# Substitutions in a nanobody against acyl carrier protein

The target is acyl carrier protein from Pseudomonadota: MKAEQSEVVKIIHDANTQIDFDKLSPEIYLRDIGADSLDMMTILLGLQDKYGIEIPDEAVEKLNSVAAICDFINNT

The starting nanobody, our binder, is: QVQLVESGGGLVQAGGSLRLSCAASGRTSSINAMGWFRQAQGKEREFVATIRISDGSTYYTNSVKGRFTISRDDATNTVYLQMNSLKPEDTAIYYCAASRKSNLLYLFRVDFYDYWGQGTQVTVSS

Modelled complex:
Amino acid sequence: MKAEQSEVVKIIHDANTQIDFDKLSPEIYLRDIGADSLDMMTILLGLQDKYGIEIPDEAVEKLNSVAAICDFINNT
Amino acid sequence: QVQLVESGGGLVQAGGSLRLSCAASGRTSSINAMGWFRQAQGKEREFVATIRISDGSTYYTNSVKGRFTISRDDATNTVYLQMNSLKPEDTAIYYCAASRKSNLLYLFRVDFYDYWGQGTQVTVSS
């Protein structure tokens, strides 16, 4: 299943994070706009459920933006 | 079959400190993560902090970062939560929890943890 950036943004929005959505863009680091570790874990679990994938622990640190997330899902 | 026993709770004034302990016994070699959750009256149990056994990495809920420190004594399978600069909103029953798994993305989830202690009350007065 291929991931579109708009679908990933919807999951981030639905995760009830404390990030500043006015600053969200595909390349921006989510932690730079307010995501903490729990936010990131919540987002990534949502992505696992949506796309039926398993995100290994070593990939988590690299999944820091909408673009990086899309690239990971589409190359898995 | 793992048993967890918390201790160290109590009543403390705002700005004070407490140290919680959680001693694990039984088949403790099966434990791969240990952590703390809390439940304030009328609220759901929420994640506070956890430590992964394999690499010692620690994770905290945002509201306690810089104030709480989780640590582990590997020799005794005892986990500690040092709570500094306590606030009234930290008032809750604190539960120790342990999991046979250590998957990073699940460490904050209640349903990830296989074993639970009885809880210890922490009350922070203003």

The site is a largely helical patch of the target, where hydrophobic L38, M41, L44, L45, I55 and V60 lie near polar Q48 and acidic D57 and E61. The binder meets it with CDR3 and part of CDR2, and residues are numbered sequentially along each chain. All structures and effects on binding here are computed, not measured, and reflect how a prediction model judges the interface.

1. What do L104R and F108M do in CDR3? Binder L104 touches target M41, D57 and V60, with a backbone hydrogen bond to D57, while F108 rests on target L38, M41 and L45. The design ranks better, and both substitutions carry forward. R104 keeps those contacts and adds salt bridges to target D57 and E61; M108 retains only L38. Binder N103 also gains a hydrogen bond to the target's I55 backbone. Charge pairing plausibly helps, though neither substitution is tested alone.

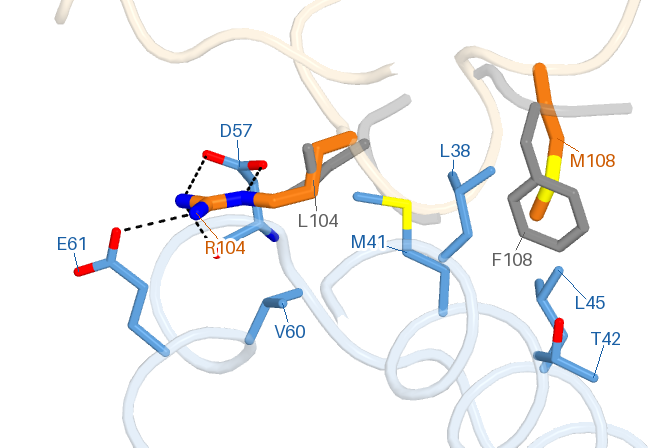
L104R and F108M near target L38, M41, D57 and E61, with old side chains gray, new ones orange and target residues blue. Here and below, any dashes link polar atoms that lie close in one sampled model; the text follows the consensus of the predictions, so the two can differ.

2. How about R104K with L107W? Binder R104 pairs with the target's two acids, and L107 leans on target M41. This ranks far worse than the best design so far, with no reliable placement on the target. Lysine keeps the charge but may lack arginine's reach, or tryptophan may crowd M41.

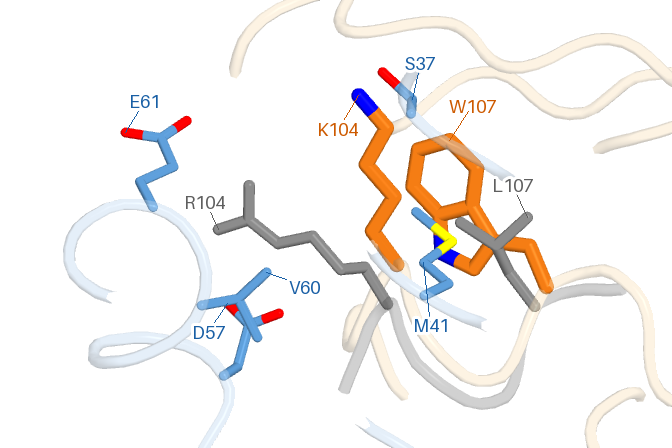
R104K and L107W, overlaid on the earlier pose, near target M41, D57 and E61.

3. What follows from L105M and Y106R? Binder L105 sits among target M41, L44, L45, I55 and V60; Y106 lies against target L45 and hydrogen-bonds to Q48. The ranking falls steeply, and the binding position becomes uncertain. Trading a branched side chain and a ring for two flexible chains may spoil the hydrophobic fit.

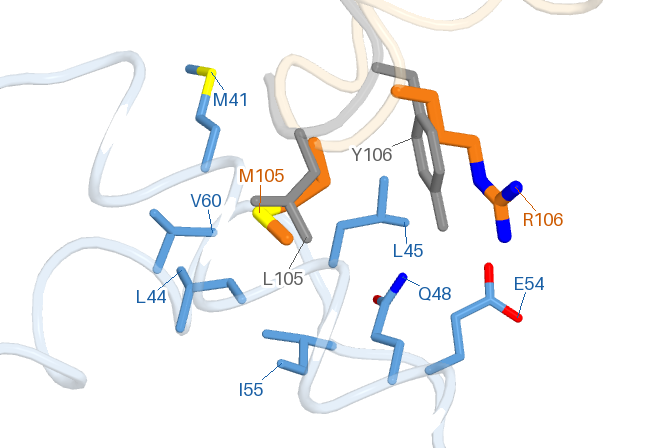
L105M and Y106R beside target M41, L44, L45 and Q48.

4. Suppose we combine N103M with R104L? Binder N103 bonds to the target's I55 backbone and touches D57, and R104 bridges to D57 and E61. The result ranks worse. M103 only grazes D57, while L104 keeps M41, V60 and the backbone bond but has no salt bridges. The lost polar links are the likely cost.

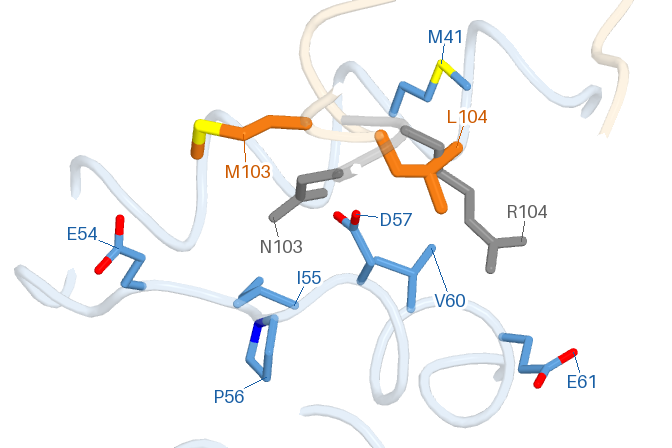
N103M and R104L near target I55, D57, V60 and E61.

5. What happens with N103S and Y106G? The binder's asparagine holds the target's I55 backbone, and its tyrosine engages target L45 and Q48. This pair ranks far worse. S103 and G106 only brush D57 and L45, respectively, and both hydrogen bonds disappear. Serine is probably too short, and glycine has no side chain to offer.

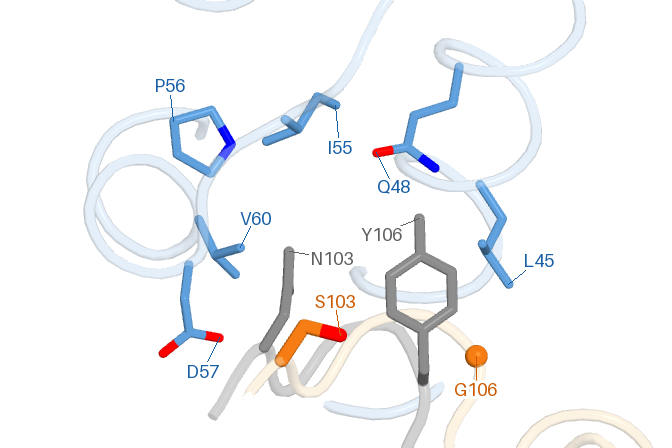
N103S and Y106G with target L45, Q48, I55 and D57.

6. Where do S102R and L105K take us? Binder S102 hardly meets target D57, whereas L105 nestles in the hydrophobic patch. We get a far worse ranking and no dependable complex. Burying lysine's charge among target M41, L44 and L45 would be costly, although the arginine may contribute too.

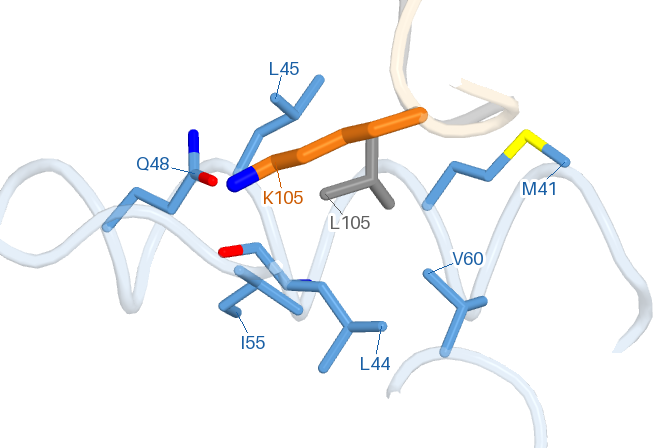
L105K, overlaid on the earlier pose, among target M41, L44, L45 and V60.

7. And L105E together with Y106Q? These binder neighbours both touch target L45, with the leucine also reaching M41 and the tyrosine Q48. The design ranks far worse, its placement unresolved. Glutamate likely suits the oily surface poorly, and glutamine can hydrogen-bond but has no ring to lay against L45.

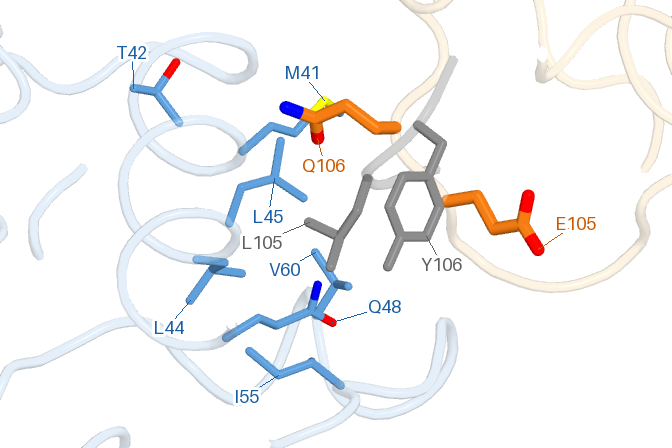
L105E and Y106Q, overlaid on the earlier pose, near target M41, L45 and Q48.

8. What do we expect from N103D and L107G? Binder N103 contacts target I55 and D57, and L107 contacts M41. Far worse is the answer, with no trustworthy arrangement of the chains. Aspartate cannot donate asparagine's hydrogen bond and may repel D57, while glycine could loosen the loop.

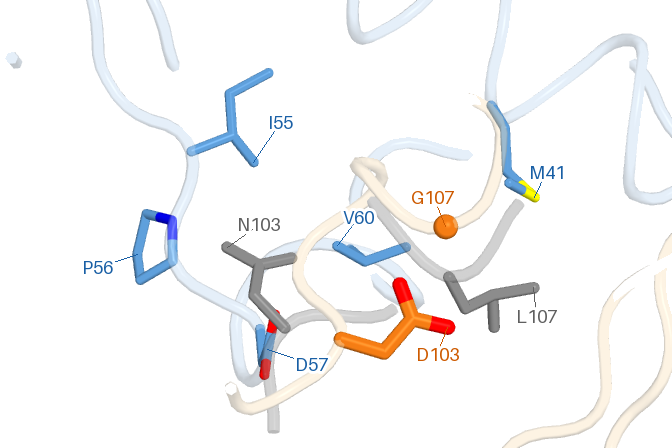
N103D and L107G beside target M41, I55 and D57.

9. How does the binder take N103H and Y106T? Its original residues hydrogen-bond to the target's I55 backbone and Q48, respectively. It ranks far worse and finds no convincing position. Both replacements can form hydrogen bonds, but perhaps not at the distances and angles this site offers.

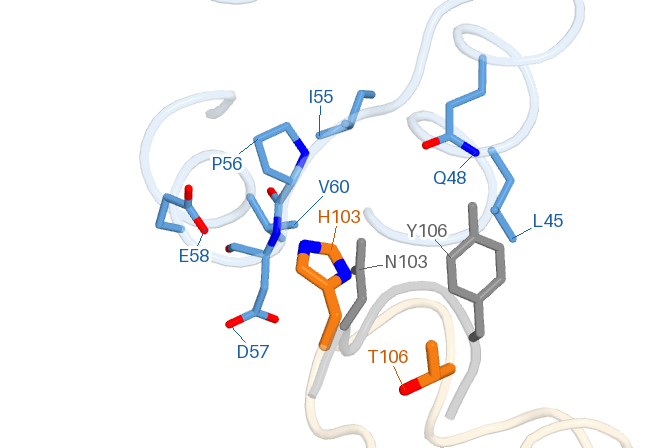
N103H and Y106T, overlaid on the earlier pose, near target L45, Q48, I55 and D57.

10. What comes of Y59W in CDR2 and F112Y in CDR3? Binder Y59 touches target S37 and M41, and F112 has no consistent partner. The design ranks better and becomes the best design so far, keeping both substitutions. Yet W59 only skims target S37, and Y112 only skims L45. Elsewhere, binder L105, M108 and R109 pick up target Q48, S37 and L45, respectively. Binder F47 leaves target L38, R104 loses one hydrogen bond to D57, and binder D55 no longer sits near like-charged target E61. The new residues' own contacts do not explain the gain; a subtle reseating might.

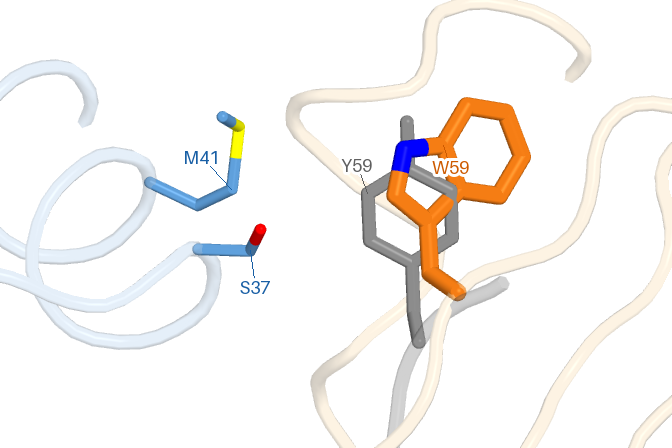
Y59W beside target S37 and M41.

11. What is the effect of R109K and Y112V? Binder R109 rests against target L45, which Y112 just reaches. The pair ranks far worse, leaving the complex ill-defined. Such modest contacts do not readily explain it, though these residues may support the shape of CDR3.

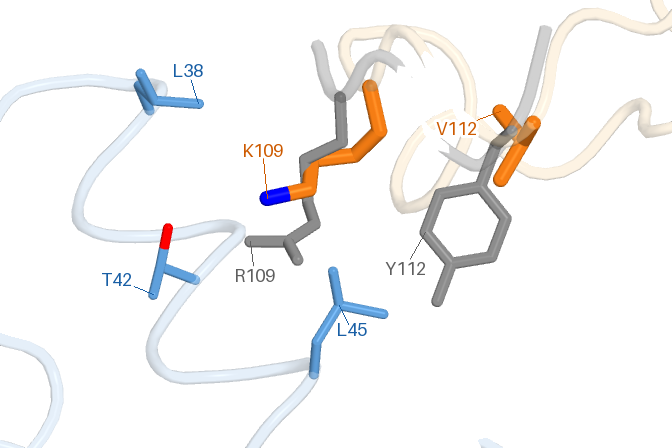
R109K and Y112V near target L38, T42 and L45.

12. What if R104L comes with M108L? Binder R104 bridges to target D57 and E61, and M108 now spans target S37, L38 and M41. The ranking is far worse, without a credible placement. Leucine cannot make the salt bridges. Since R104L costs less in design 4, branching at 108 may add a penalty, but the two designs differ elsewhere too.

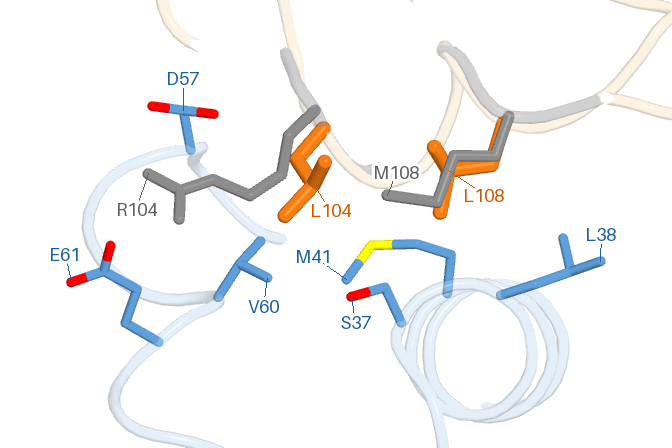
R104L and M108L, overlaid on the earlier pose, near target L38, M41, D57 and E61.

13. How do S102N and Y106D fare? Binder S102 is at the fringe of target D57, while Y106 engages L45 and Q48. They rank far worse, and the model cannot settle on a complex. Replacing a ring with a short acid beside hydrophobic L45 seems the likelier cause.

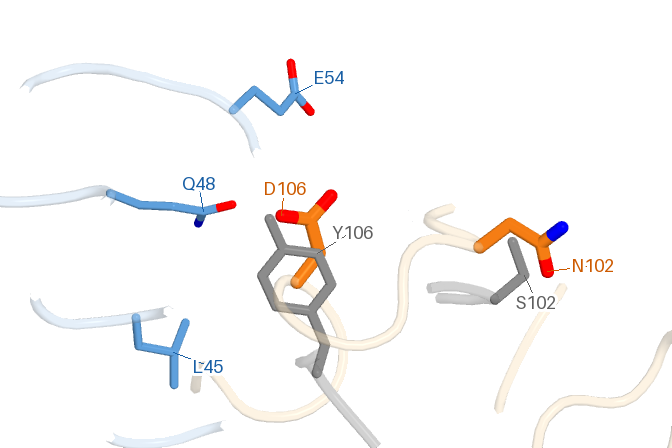
S102N and Y106D with target L45, Q48 and E54.

14. What about S102Y with L105A? Binder S102 scarcely reaches target D57; L105 now contacts target M41, L44, L45 and Q48. This design also ranks far worse, with its docking in doubt. Alanine probably leaves the leucine's space unfilled, though the added bulk at 102 could matter.

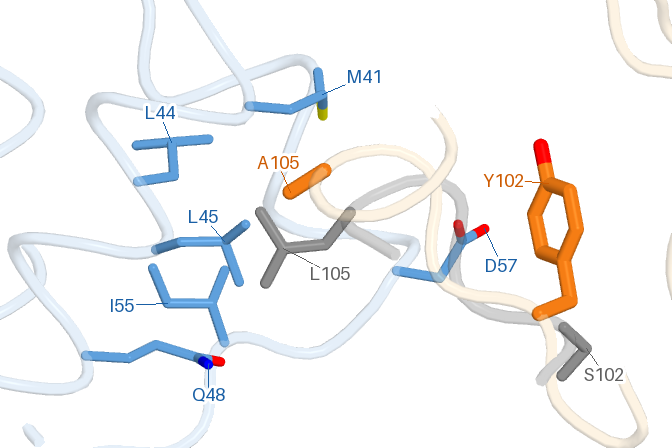
S102Y and L105A, overlaid on the earlier pose, near target M41, L44, L45 and D57.

15. What does S102N do alongside L105Y? Again the binder's serine has only a glancing contact with target D57, and its leucine sits against M41, L44 and L45. The outcome is a far worse ranking and no secure placement. Tyrosine may be too large, suggesting that shape counts as well as hydrophobicity, but S102N is never tested separately.

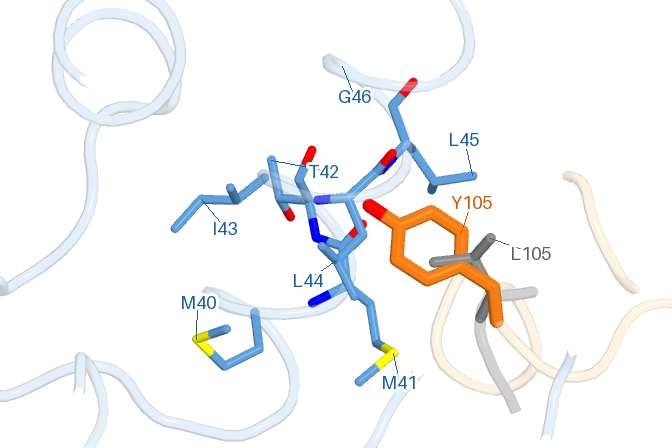
L105Y, overlaid on the earlier pose, beside target M41, L44 and L45.

16. Where does R104Y with Y106D land? Binder R104 reaches target M41, D57, V60 and E61, and Y106 reaches L45 and Q48. It ranks far worse, with no clear binding position. Removing a positive charge and adding a negative one probably suits this acidic target poorly, as does losing the ring on L45.

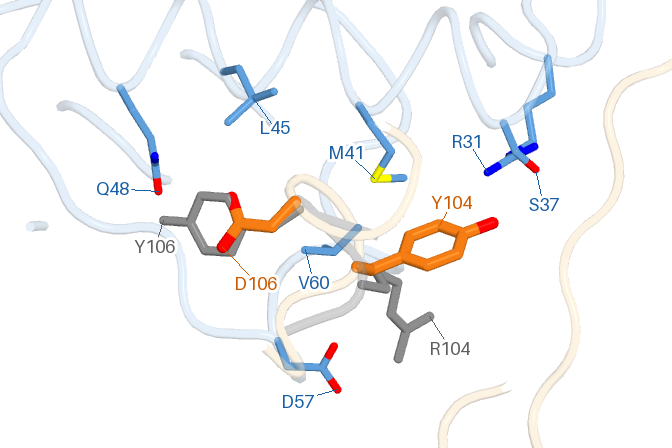
R104Y and Y106D, overlaid on the earlier pose, near target L45, Q48, D57 and V60.

17. What results from R52S in CDR2 and R104M? Both binder arginines form salt bridges with target D57, and R104 also pairs with E61. The design ranks far worse, and its orientation is uncertain. Neither replacement is charged, so the acids presumably lose their partners.

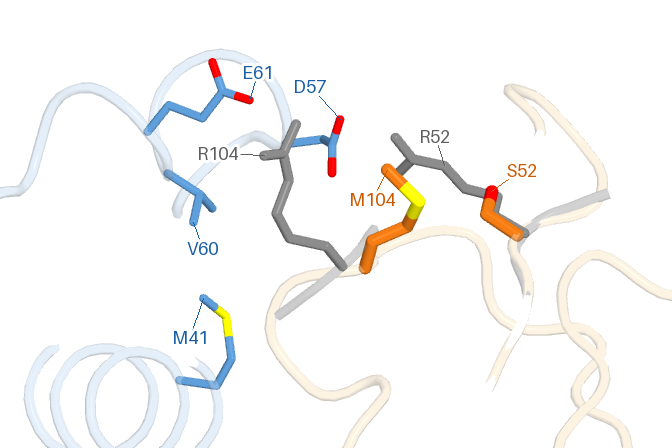
R52S and R104M, overlaid on the earlier pose, near target M41, D57, V60 and E61.

The best overall is design 10, which carries Y59W, L104R, F108M and F112Y. It ranks far better than the start, with a confidently predicted interface: QVQLVESGGGLVQAGGSLRLSCAASGRTSSINAMGWFRQAQGKEREFVATIRISDGSTWYTNSVKGRFTISRDDATNTVYLQMNSLKPEDTAIYYCAASRKSNRLYLMRVDYYDYWGQGTQVTVSS

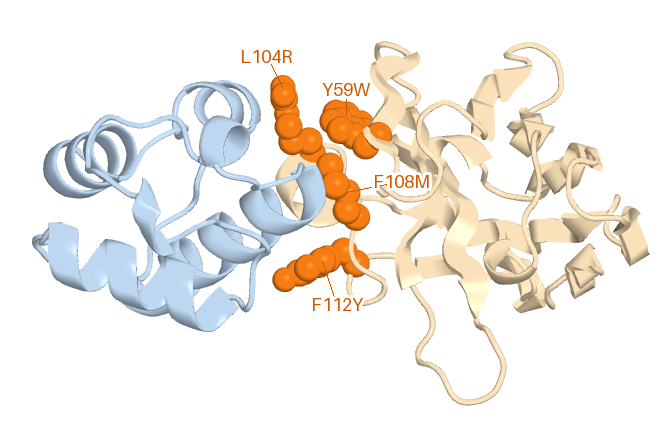
The whole final complex, target pale blue and binder pale orange, with side chains that differ from the start as orange spheres.

So what does this target want? The predictions favor a fitted hydrophobic centre with polar links around it. Binder L105 supplies a medium, branched side chain against target M41, L44 and L45, and Y106 lays a ring on L45 while bonding to Q48. Flexible M108 covers target S37, L38 and M41, and R109 adds packing on L45. At the acidic edge, binder arginines at 52 and 104 pair with target D57, the latter also with E61, while N103 donates a hydrogen bond to the I55 backbone. Aromatic W59 and Y112 are favored as a pair, for reasons that remain unclear.

The predictions argue against charge or a change of shape at binder position 105, losing the ring at 106, replacing N103 and removing the arginines that face the acids. Because every design changes two residues at once, each of these single-position preferences remains an inference.